# An antibody Fv against a DUF4286 domain-containing protein

The target is a DUF4286 domain-containing protein from Flavobacteriales, and the binder is an antibody Fv, a heavy-chain and a light-chain variable domain.

Target sequence: MKYGQIFSYRLEFNSKEEYMEKWVKPYAEPIAKVSGLISKVWMSNHEDLYSSFYLWETKEDLDNFMNSPIVAELAQLPFVKDLNIVSIPVVNEASEITRGI

Starting binder sequence: VH: QVQLVQSGAEVKKPGASVKVSCRASGYTSDFFAASWVRQAPGQGLEWMGWIVPYNGFTDYSQKLQGRVTMTTDTSTNTVYMELRTLQSDDTAVYYCARPQVSDGNTLDVDYMDVWGQGTTVTVSS VL: DVVMTQSPLSLPVTLGQPASISCRSSQSLLSLLGKNYLNWFQQGPGQSPRRLIYKASNRDSGVPDRFSGSGSGTDFTLKISRVEAEDVGVYYCMQDVKARLTFGGGTKVEIK

Modelled complex:
């Protein structure tokens, strides 16, 4: 069963360039290699709204990621606050119609 | 049980540099974030900066910017703090401290739940 | 940087009596998720600091229940319901709402 996952957080950055350098550049490639990750969408207005959407092949893949060194590291970053994660099963039929899967 | 073990006491002259080490022992993860805090004799705690070993990111207190460098050796689970151009008012006990990894939930970081034993640095002419 | 102000600077107490320490921040420590990014530390004579309270009111593992934290936003209190001899030392608040951490000036607790 595919799972959707939403990360919401605050980042203490002063610019889009800092977001790219300290957030995207160090983590995008490692995250792209995580087993069972179908896709990730990075979302930000580069001010006060930061979020990411992950699509997972299975709940087990999601759970393995949540217990991984990557998530442990992200949770320890001094510029990351209020990290909130919601994990919900994908509604396959509807999501296929809208090309979400 | 994680312990932070720091290098021994140092006596330095004004203008010299000091490099203090802090090694995690006992149980360790591949990720060892650290803050450095100092305390001059009879004074309060002063935060110096932090380092994240995974990516080498640092941030330093404004007072110490330009004089302090924090580095890491992930192969030995060790972080270093180097303070340059020492002055007599840099005489202090230097502590390393790490963030708490919460009880099975890695979503909330609480700083400085584990402290090293401290390293006394004396700067005298 | 966030300025942390503690009062009193010195707190002589009688064994078995309550004690209260105040901490005020120059800006709110309250997050949108309702978390207060305020910590309390205890430093006994000649010892490294020890964290007592995190997120304003949560006791760390092994901290006696006579210690309690309260407050929200910019005003916080550490209470010791019944002071024991081992409680002697200096107490510090610290904010971690920002990446650049800052401590209060400390409150020295002494038995009189």
């Amino acid at each position: 069963m595919k799972y959707g996952q939403i990360f919401s957080y605050r980042l203490e950055f002063n610019s889009k360039e800092e977001y790219m350098e300290k957030w995207v550049k160090p983590y995008a490639e490692p995250i792209a290699k995580v087993s069972g990750l179908i896709s990730k969408v990075w979302m930000s207005n580069h001010e006060d709204l930061y979020s990411s959407f992950y699509l997972w092949e299975t709940k087990e893949d999601l759970d393995n990621f949540m217990n991984s060194p990557i998530v442990a590291e992200l949770a320890q970053l001094p510029f990351v606050k209020d990290l909130n994660i919601v994990s919900i099963p994908v509604v396959n039929e509807a999501s296929e119609i809208t090309r979400g899967i | 049980q994680v312990q932070l073990v720091q290098s021994g006491a140092e006596v330095k002259k004004p203008g010299a540099s000091v490099k203090v080490s802090c090694r995690a022992s006992g149980y360790t993860s591949d990720f060892f974030a650290a803050s450095w805090v100092r305390q001059a004799p009879g004074q309060g705690l002063e935060w110096m900066g932090w380092i994240v070993p995974y990516n080498g990111f640092t941030d330093y207190s404004q007072k110490l910017q330009g004089r302090v460098t924090m580095t890491t050796d992930t192969s030995t689970n060790t972080v270093y703090m180097e303070l340059r151009t020492l002055q007599s008012d840099d005489t202090a006990v230097y502590y390393c401290a790490r963030p708490q990894v919460s009880d099975g939930n890695t979503l909330d970081v609480d700083y400085m739940d584990v402290w090293g034993q401290g390293t006394t640095v004396t700067v005298s002419s | 940087d966030v300025v942390m102000t503690q009062s009193p600077l010195s707190l002589p107490v009688t064994l078995g009596q309550p004690a209260s320490i105040s901490c005020r921040s120059s800006q709110s420590l309250l997050s949108l998720l309702g978390k207060n990014y305020l910590n309390w530390f205890q430093q006994g004579p000649g010892q490294s600091p020890r964290r007592l309270i995190y997120k304003a009111s949560n006791r760390d593992s092994g901290v006696p229940d006579r210690f309690s934290g309260s407050g929200s936003g910019t005003d916080f209190t550490l209470k010791i319901s019944r002071v024991e001899a081992e409680d002697v030392g200096v107490y510090y608040c610290m904010q971690d709402v920002k990446a650049r951490l800052t401590f209060g000036g400390g409150t020295k607790v002494e038995i009189k």

Residues are numbered sequentially along each chain as shown, not by an antibody scheme. Both the structures and the verdicts on binding here come from computation, and no assay has tested them.

## The site on the target

The site combines a greasy patch with charged edges. Target L77, P78, F79, L83 and I85 supply most of the nonpolar surface. Target E73 and Q76 lie on a helix, with P26 and Y27 in a nearby loop, while R10, E12, K81 and D82 bring charge.

In the starting model the heavy chain covers the greasy part. W50, V52, F57 and Y111 lie against the stretch from L77 to F79, L107 meets L83 and I85, and F31 meets P69 and E73. The light chain works the charged edge: Y37 packs against K81 and D82 and hydrogen bonds to D82, S31 also hydrogen bonds to D82, and the backbones of D96 and A99 hydrogen bond to K81 and E12.

## The greasy patch and light-chain Y37

The first mutant pairs heavy-chain L107Y with light-chain L33D, and it is predicted to bind worse than the parent sequence. In the parent sequence, heavy-chain L107 sits against target L83 and I85, and light-chain L33 against target D82. The model does not place the mutant reliably, so its new contacts cannot be read. A likely cost is the acid of D33 facing the acid of D82, though the two mutations are not separated.

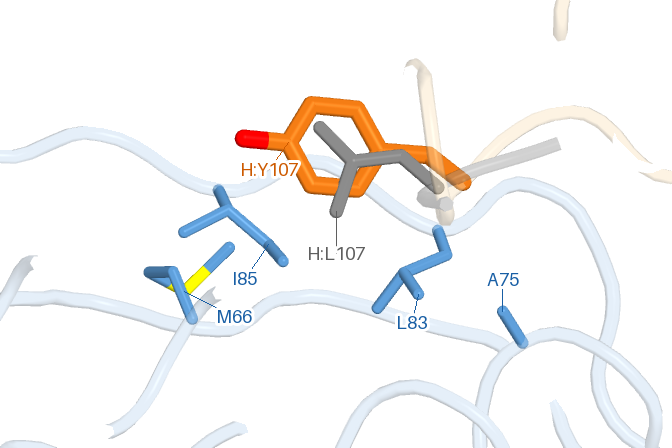
Heavy-chain L107Y, with the old side chain in gray, the new one in orange and target residues M66, A75, L83 and I85 in blue. In every panel, a dashed line is a polar contact in that particular model; the text follows the consensus of the predictions, so the two can differ.

The next mutant combines heavy-chain F31K, W50F and V52I with light-chain Y37W. It is a far poorer predicted binder than the unchanged parent sequence. The parent's W50 covers target P78 and F79, V52 touches L77 and P78, F31 meets P69 and E73, and Y37 holds K81 and D82. No dependable arrangement is predicted for the mutant. Phenylalanine is smaller than tryptophan and may cover less of P78 and F79, but any of the four mutations could be responsible.

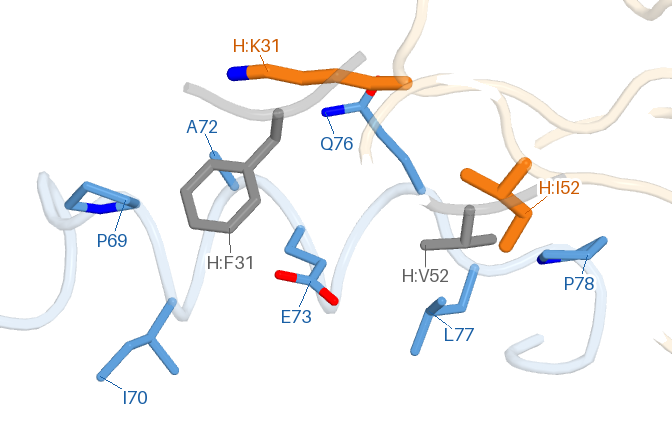
Heavy-chain V52I and F31K, drawn with target residues P69, I70, A72, E73, Q76, L77 and P78.

Heavy-chain F57M, T106D and Y111L are then tried together with light-chain Y37L, and the mutant is predicted to bind worse. In the parent sequence F57 lies against target K22 and F79, Y111 against P78, and Y37 against K81 and D82, while T106 has no lasting contact. The mutant's placement is again too uncertain to interpret. Three aromatic rings disappear at once, which plausibly weakens the packing, but the model cannot say which loss matters.

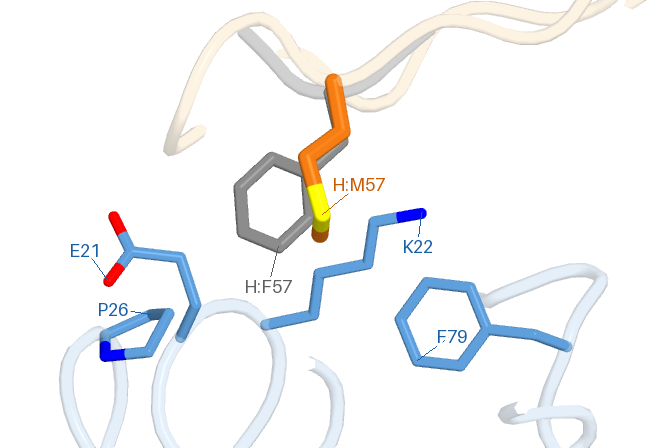
Heavy-chain F57M, drawn with target residues E21, K22, P26 and F79.

## CDR-H2 and the light-chain CDR-L3

Heavy-chain N55H is a single mutation, and this mutant is predicted to bind better, so H55 is carried into the parent sequence. N55 makes one hydrogen bond to target Y27. H55 packs against P26, Y27 and E73, and hydrogen bonds to E73 and to the backbone of P26. Its own backbone also bonds to E73. Nearby, V52 and A33 gain contact with Q76, while V52 gives up P78 and Y54 gives up Y27. Histidine is larger than asparagine and still polar, which probably lets it pack and hydrogen bond together.

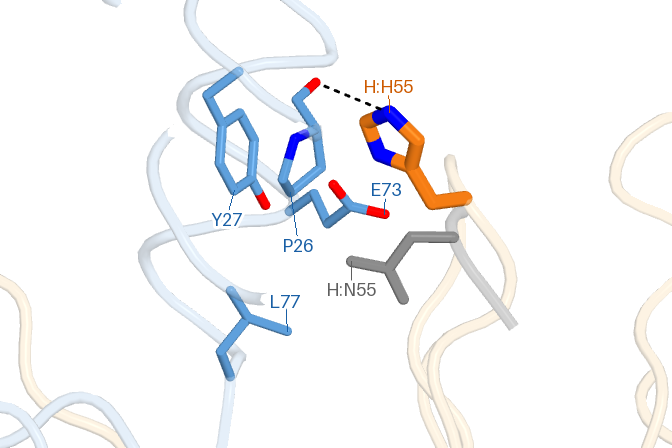
Heavy-chain N55H, drawn with target residues P26, Y27, E73 and L77.

Light-chain D96E, also alone, leaves predicted binding about the same, and the parent sequence keeps D96. Before and after, residue 96 offers a backbone hydrogen bond to target K81. That bond does not depend on the side chain, which likely explains why a longer acid changes so little. Farther away, heavy-chain Y111 gains a hydrogen bond to the backbone of Q76, but V101 loses its packing against A75 and L107 loses a backbone bond to L83.

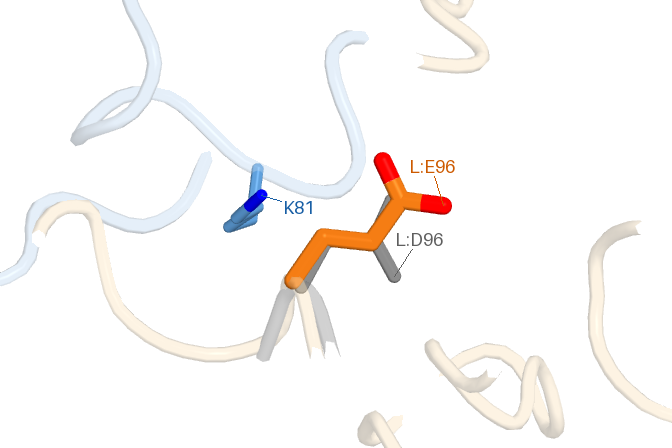
Light-chain D96E, drawn with target residue K81.

Heavy-chain F57Y joins light-chain A99N in the next mutant, which is predicted to bind far worse. With H55 in place, F57 packs against target P26, Y27, E73 and L77. A99 rests on P78 and F79, and its backbone hydrogen bonds to E12. The mutant has no trustworthy placement. Both new side chains are larger and more polar than the old ones, a poor match for close nonpolar packing, but the pair cannot be split.

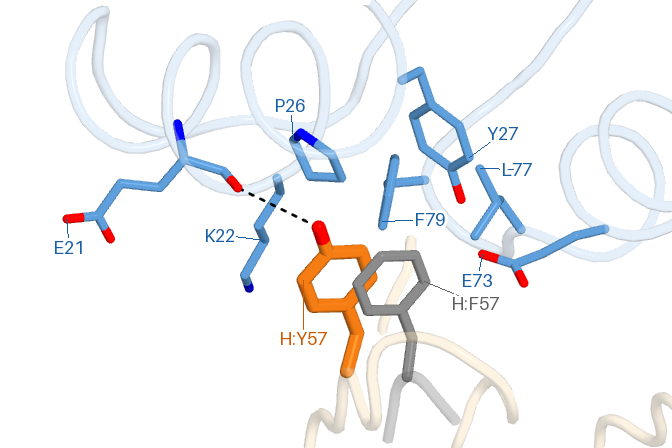
Heavy-chain F57Y, drawn with target residues E21, K22, P26, Y27, E73, L77 and F79.

## CDR-H1 and the edge around D82

Four mutations arrive together here: heavy-chain A33Y and Y54N, light-chain L33G and K98G. The mutant is a better predicted binder, and all four enter the parent sequence. Heavy-chain A33 packs against target Q76, whereas Y33 reaches P78. Y54 packs against P69 and E73 and bonds to E73 through its backbone; N54 instead makes a side-chain hydrogen bond to E73. Light-chain L33 and K98 had packed against D82 and E12, and the glycines make only slight contact there. The whole binder shifts, and heavy-chain F32 gains A72, E73 and Q76 as F31 lets go of P69 and A72. An aromatic ring against a proline is usually favorable, so Y33 may contribute, but the gain belongs to the set.

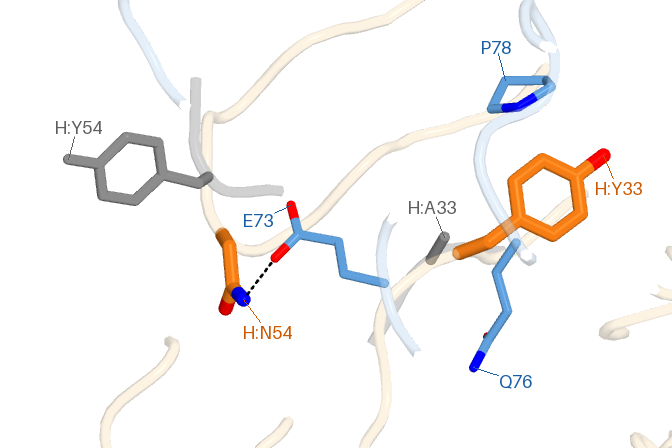
Heavy-chain Y54N and A33Y, with the old binder laid onto the new pose and target residues E73, Q76 and P78 drawn.

Heavy-chain Y111L and light-chain Y37E make up the next mutant, and the prediction is far worse binding. Y111 packs against target Q76, but L111 has only a faint contact with K81. Y37 packs against K81 and D82 and hydrogen bonds to D82, whereas E37 sets a negative charge beside that acid. Repulsion there is a likely part of the loss. Light-chain A99 also comes away from P78.

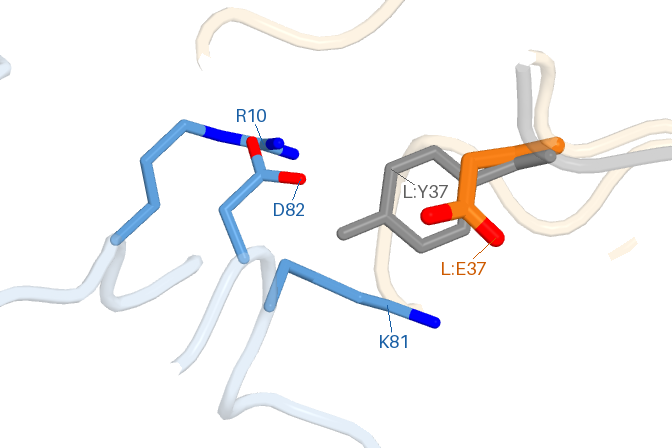
Light-chain Y37E, drawn with target residues R10, K81 and D82.

Heavy-chain H55A, V101S and N105D are combined with light-chain A99V, and this mutant is predicted to bind worse than its parent sequence. H55 packs against target P26 and hydrogen bonds to E73; A55 only grazes Y27 and E73. V99 packs against F79 where A99 had packed against P78. S101 and N105D alter only faint contacts. Elsewhere W50 loses F79, and the light-chain V97 backbone loses its bond to R10. Alanine's side chain cannot hydrogen bond, which may account for some of the drop, though four mutations share it.

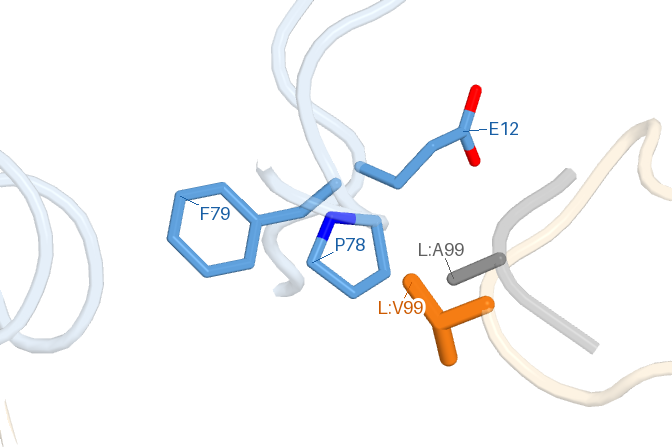
Light-chain A99V, drawn with target residues E12, P78 and F79.

## Heavy-chain F32 over the helix

Heavy-chain F32S is paired with S102K, and the mutant is a poorer predicted binder. F32 packs against target A72, E73 and Q76, and S32 keeps only Q76. The slight contact of S102 with A75 vanishes in K102. Serine is small and polar, so it probably covers the helix less well.

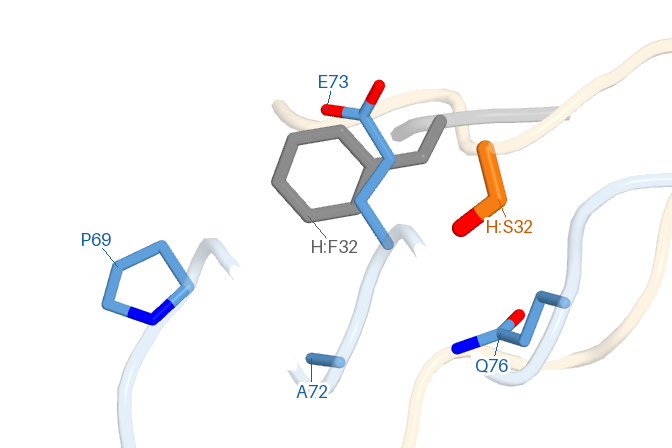
Heavy-chain F32S, drawn with target residues P69, A72, E73 and Q76.

Heavy-chain F32P tests the same position alone, and it too is predicted to bind worse. P32 keeps Q76 but loses A72 and E73. V109 gains packing against Q76 and Y111 a hydrogen bond to the backbone of P78, yet light-chain A99 leaves P78. Proline is nonpolar but smaller than phenylalanine, which suggests that the size of the ring matters here. F32 stays in the parent sequence.

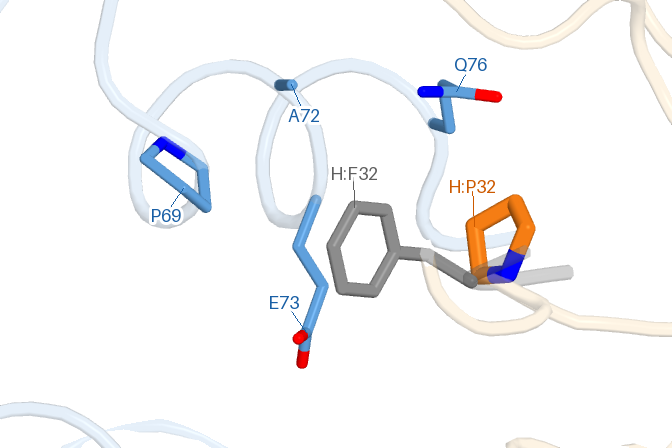
Heavy-chain F32P, drawn with target residues P69, A72, E73 and Q76.

## The light chain beside K81 and D82

Light-chain Y37R and G98Q are introduced together, and this mutant is predicted to bind better. Both mutations join the parent sequence. The direct contacts do not explain the gain: Y37 gives up its packing against target K81 and D82 and its hydrogen bonds to D82, R37 settles into no lasting contact, and Q98 touches E12 and K81 only lightly. The visible gains are in the heavy chain, where N54 packs against E73, H55 against Y27 and V109 against Q76. A positive charge near D82 may help at a distance, but that is only a guess.

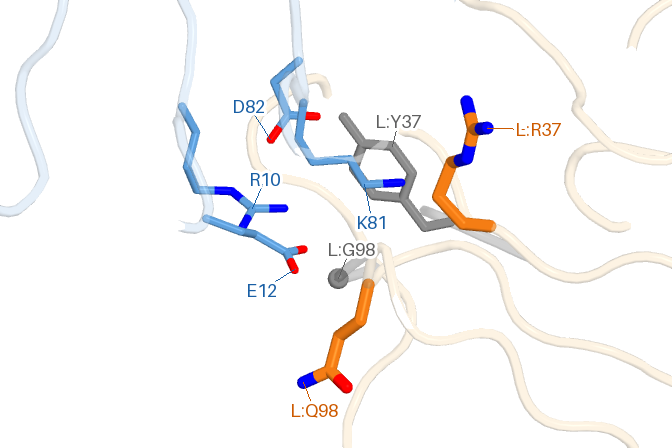
Light-chain Y37R and G98Q, drawn with target residues R10, E12, K81 and D82.

## Around P78, E73 and D82

Heavy-chain Y33N, W50M, F57W and Y111F form one mutant, and it is a far poorer predicted binder. In the parent sequence Y33, W50 and Y111 all pack against target P78, W50 and F57 also meet F79, and Y111 hydrogen bonds to the backbones of Q76 and L77. The mutant cannot be placed with any certainty. Phenylalanine lacks the hydroxyl of tyrosine, so F111 probably cannot keep those bonds, but the other three changes may matter as much.

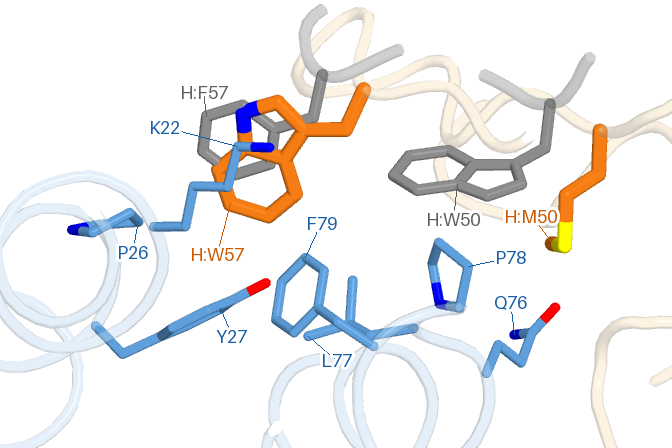
Heavy-chain F57W and W50M, drawn with target residues K22, P26, Y27, Q76, L77, P78 and F79.

Light-chain A99F is a lone mutation, and predicted binding becomes far worse. A99 packs against target P78 while its backbone hydrogen bonds to E12. The model finds no reliable position for the mutant. The likely reason is size: a bulky ring replaces a very small side chain at a close contact.

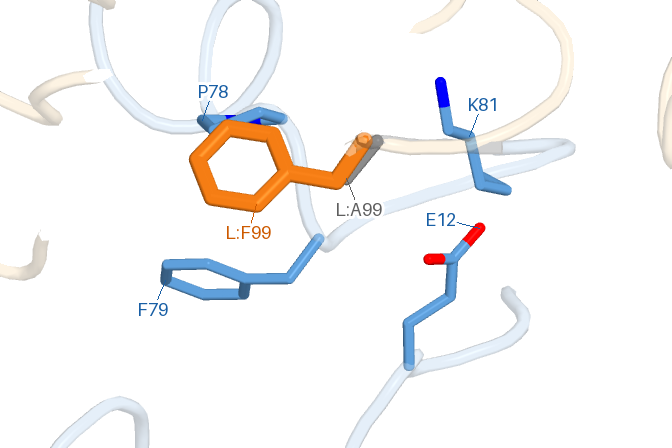
Light-chain A99F, laid onto the earlier design's pose and drawn with target residues E12, P78, F79 and K81.

Heavy-chain V52A, N105H and Y111F are next combined with light-chain A99L. This mutant, too, is predicted to bind far worse. V52 packs against target L77 and P78, Y111 packs and hydrogen bonds around Q76 to P78, and A99 sits on P78; N105 has no stable partner. The mutant's contacts remain unresolved. The bulk of L99 is one plausible cause, but the result does not single it out.

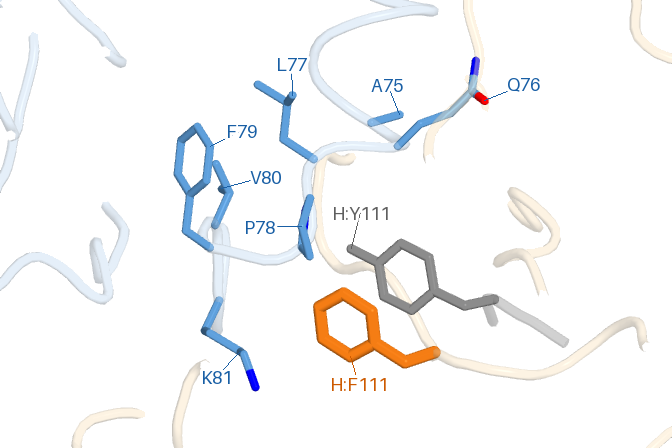
Heavy-chain Y111F, drawn with target residues A75, Q76, L77, P78, F79, V80 and K81.

Heavy-chain N54V and light-chain G33L make a mutant that is predicted to bind worse. N54 both packs against and hydrogen bonds to target E73, and V54 keeps only the packing. L33 gains packing against D82 and N84, but light-chain S31 loses its hydrogen bond to D82. Valine's nonpolar side chain cannot replace the bond to E73, which may outweigh the added contact, although the two mutations are not separated.

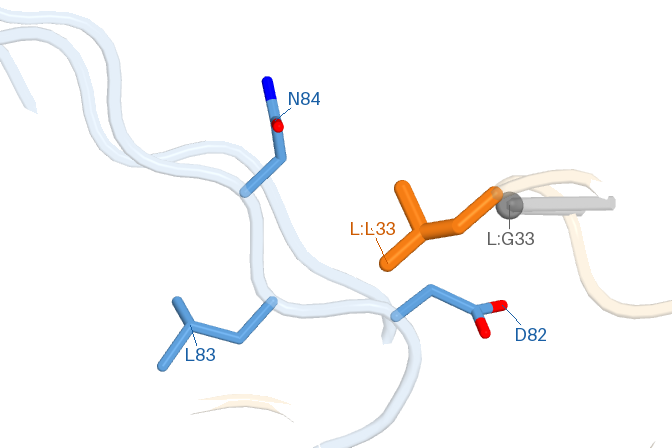
Light-chain G33L, drawn with target residues D82, L83 and N84.

## The final sequence

The best design is therefore the parent sequence with light-chain R37 and Q98. Relative to the starting sequence it carries heavy-chain A33Y, Y54N and N55H, and light-chain L33G, Y37R and K98Q. It is predicted to bind far better than the start, with moderate confidence in its modelled interface.

Final binder sequence: VH: QVQLVQSGAEVKKPGASVKVSCRASGYTSDFFYASWVRQAPGQGLEWMGWIVPNHGFTDYSQKLQGRVTMTTDTSTNTVYMELRTLQSDDTAVYYCARPQVSDGNTLDVDYMDVWGQGTTVTVSS VL: DVVMTQSPLSLPVTLGQPASISCRSSQSLLSLGGKNRLNWFQQGPGQSPRRLIYKASNRDSGVPDRFSGSGSGTDFTLKISRVEAEDVGVYYCMQDVQARLTFGGGTKVEIK

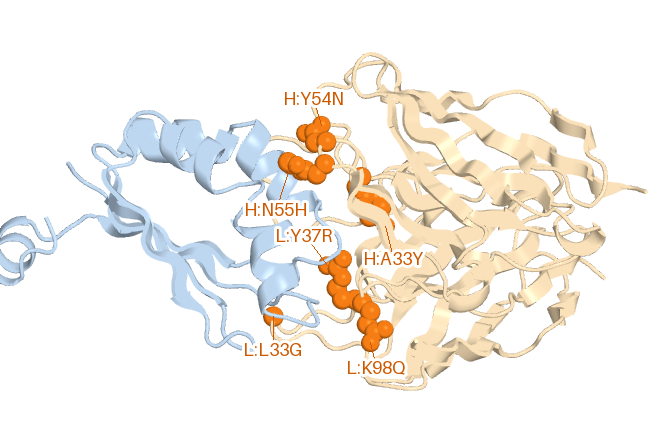
The whole final complex, with the target in pale blue, the binder in pale orange and the side chains that differ from the start as orange spheres.

## What this target wants from a binder

The predictions favor a heavy chain that lays broad nonpolar and aromatic side chains over target L77, P78 and F79. W50, V52, F57 and Y111 do this, and every mutant that changes one of them is predicted to be worse, though always alongside other mutations. Y111 should probably keep both its ring and its hydroxyl.

Over the helix, F32 needs its large ring, as F32P shows by itself. Beside it, E73 favors polar partners: H55 is supported by a single mutation, N54 only by grouped ones.

On the light chain, position 99 should stay small. A99F alone is predicted to be far worse, and asparagine, valine and leucine appear only in losing combinations. D96 tolerates glutamate, since its backbone makes the contact. Near D82, acids are best avoided at light-chain positions 33 and 37, while glycine and arginine sit there in the best design. The benefit of that arginine is predicted only together with Q98, and its contacts leave it unexplained.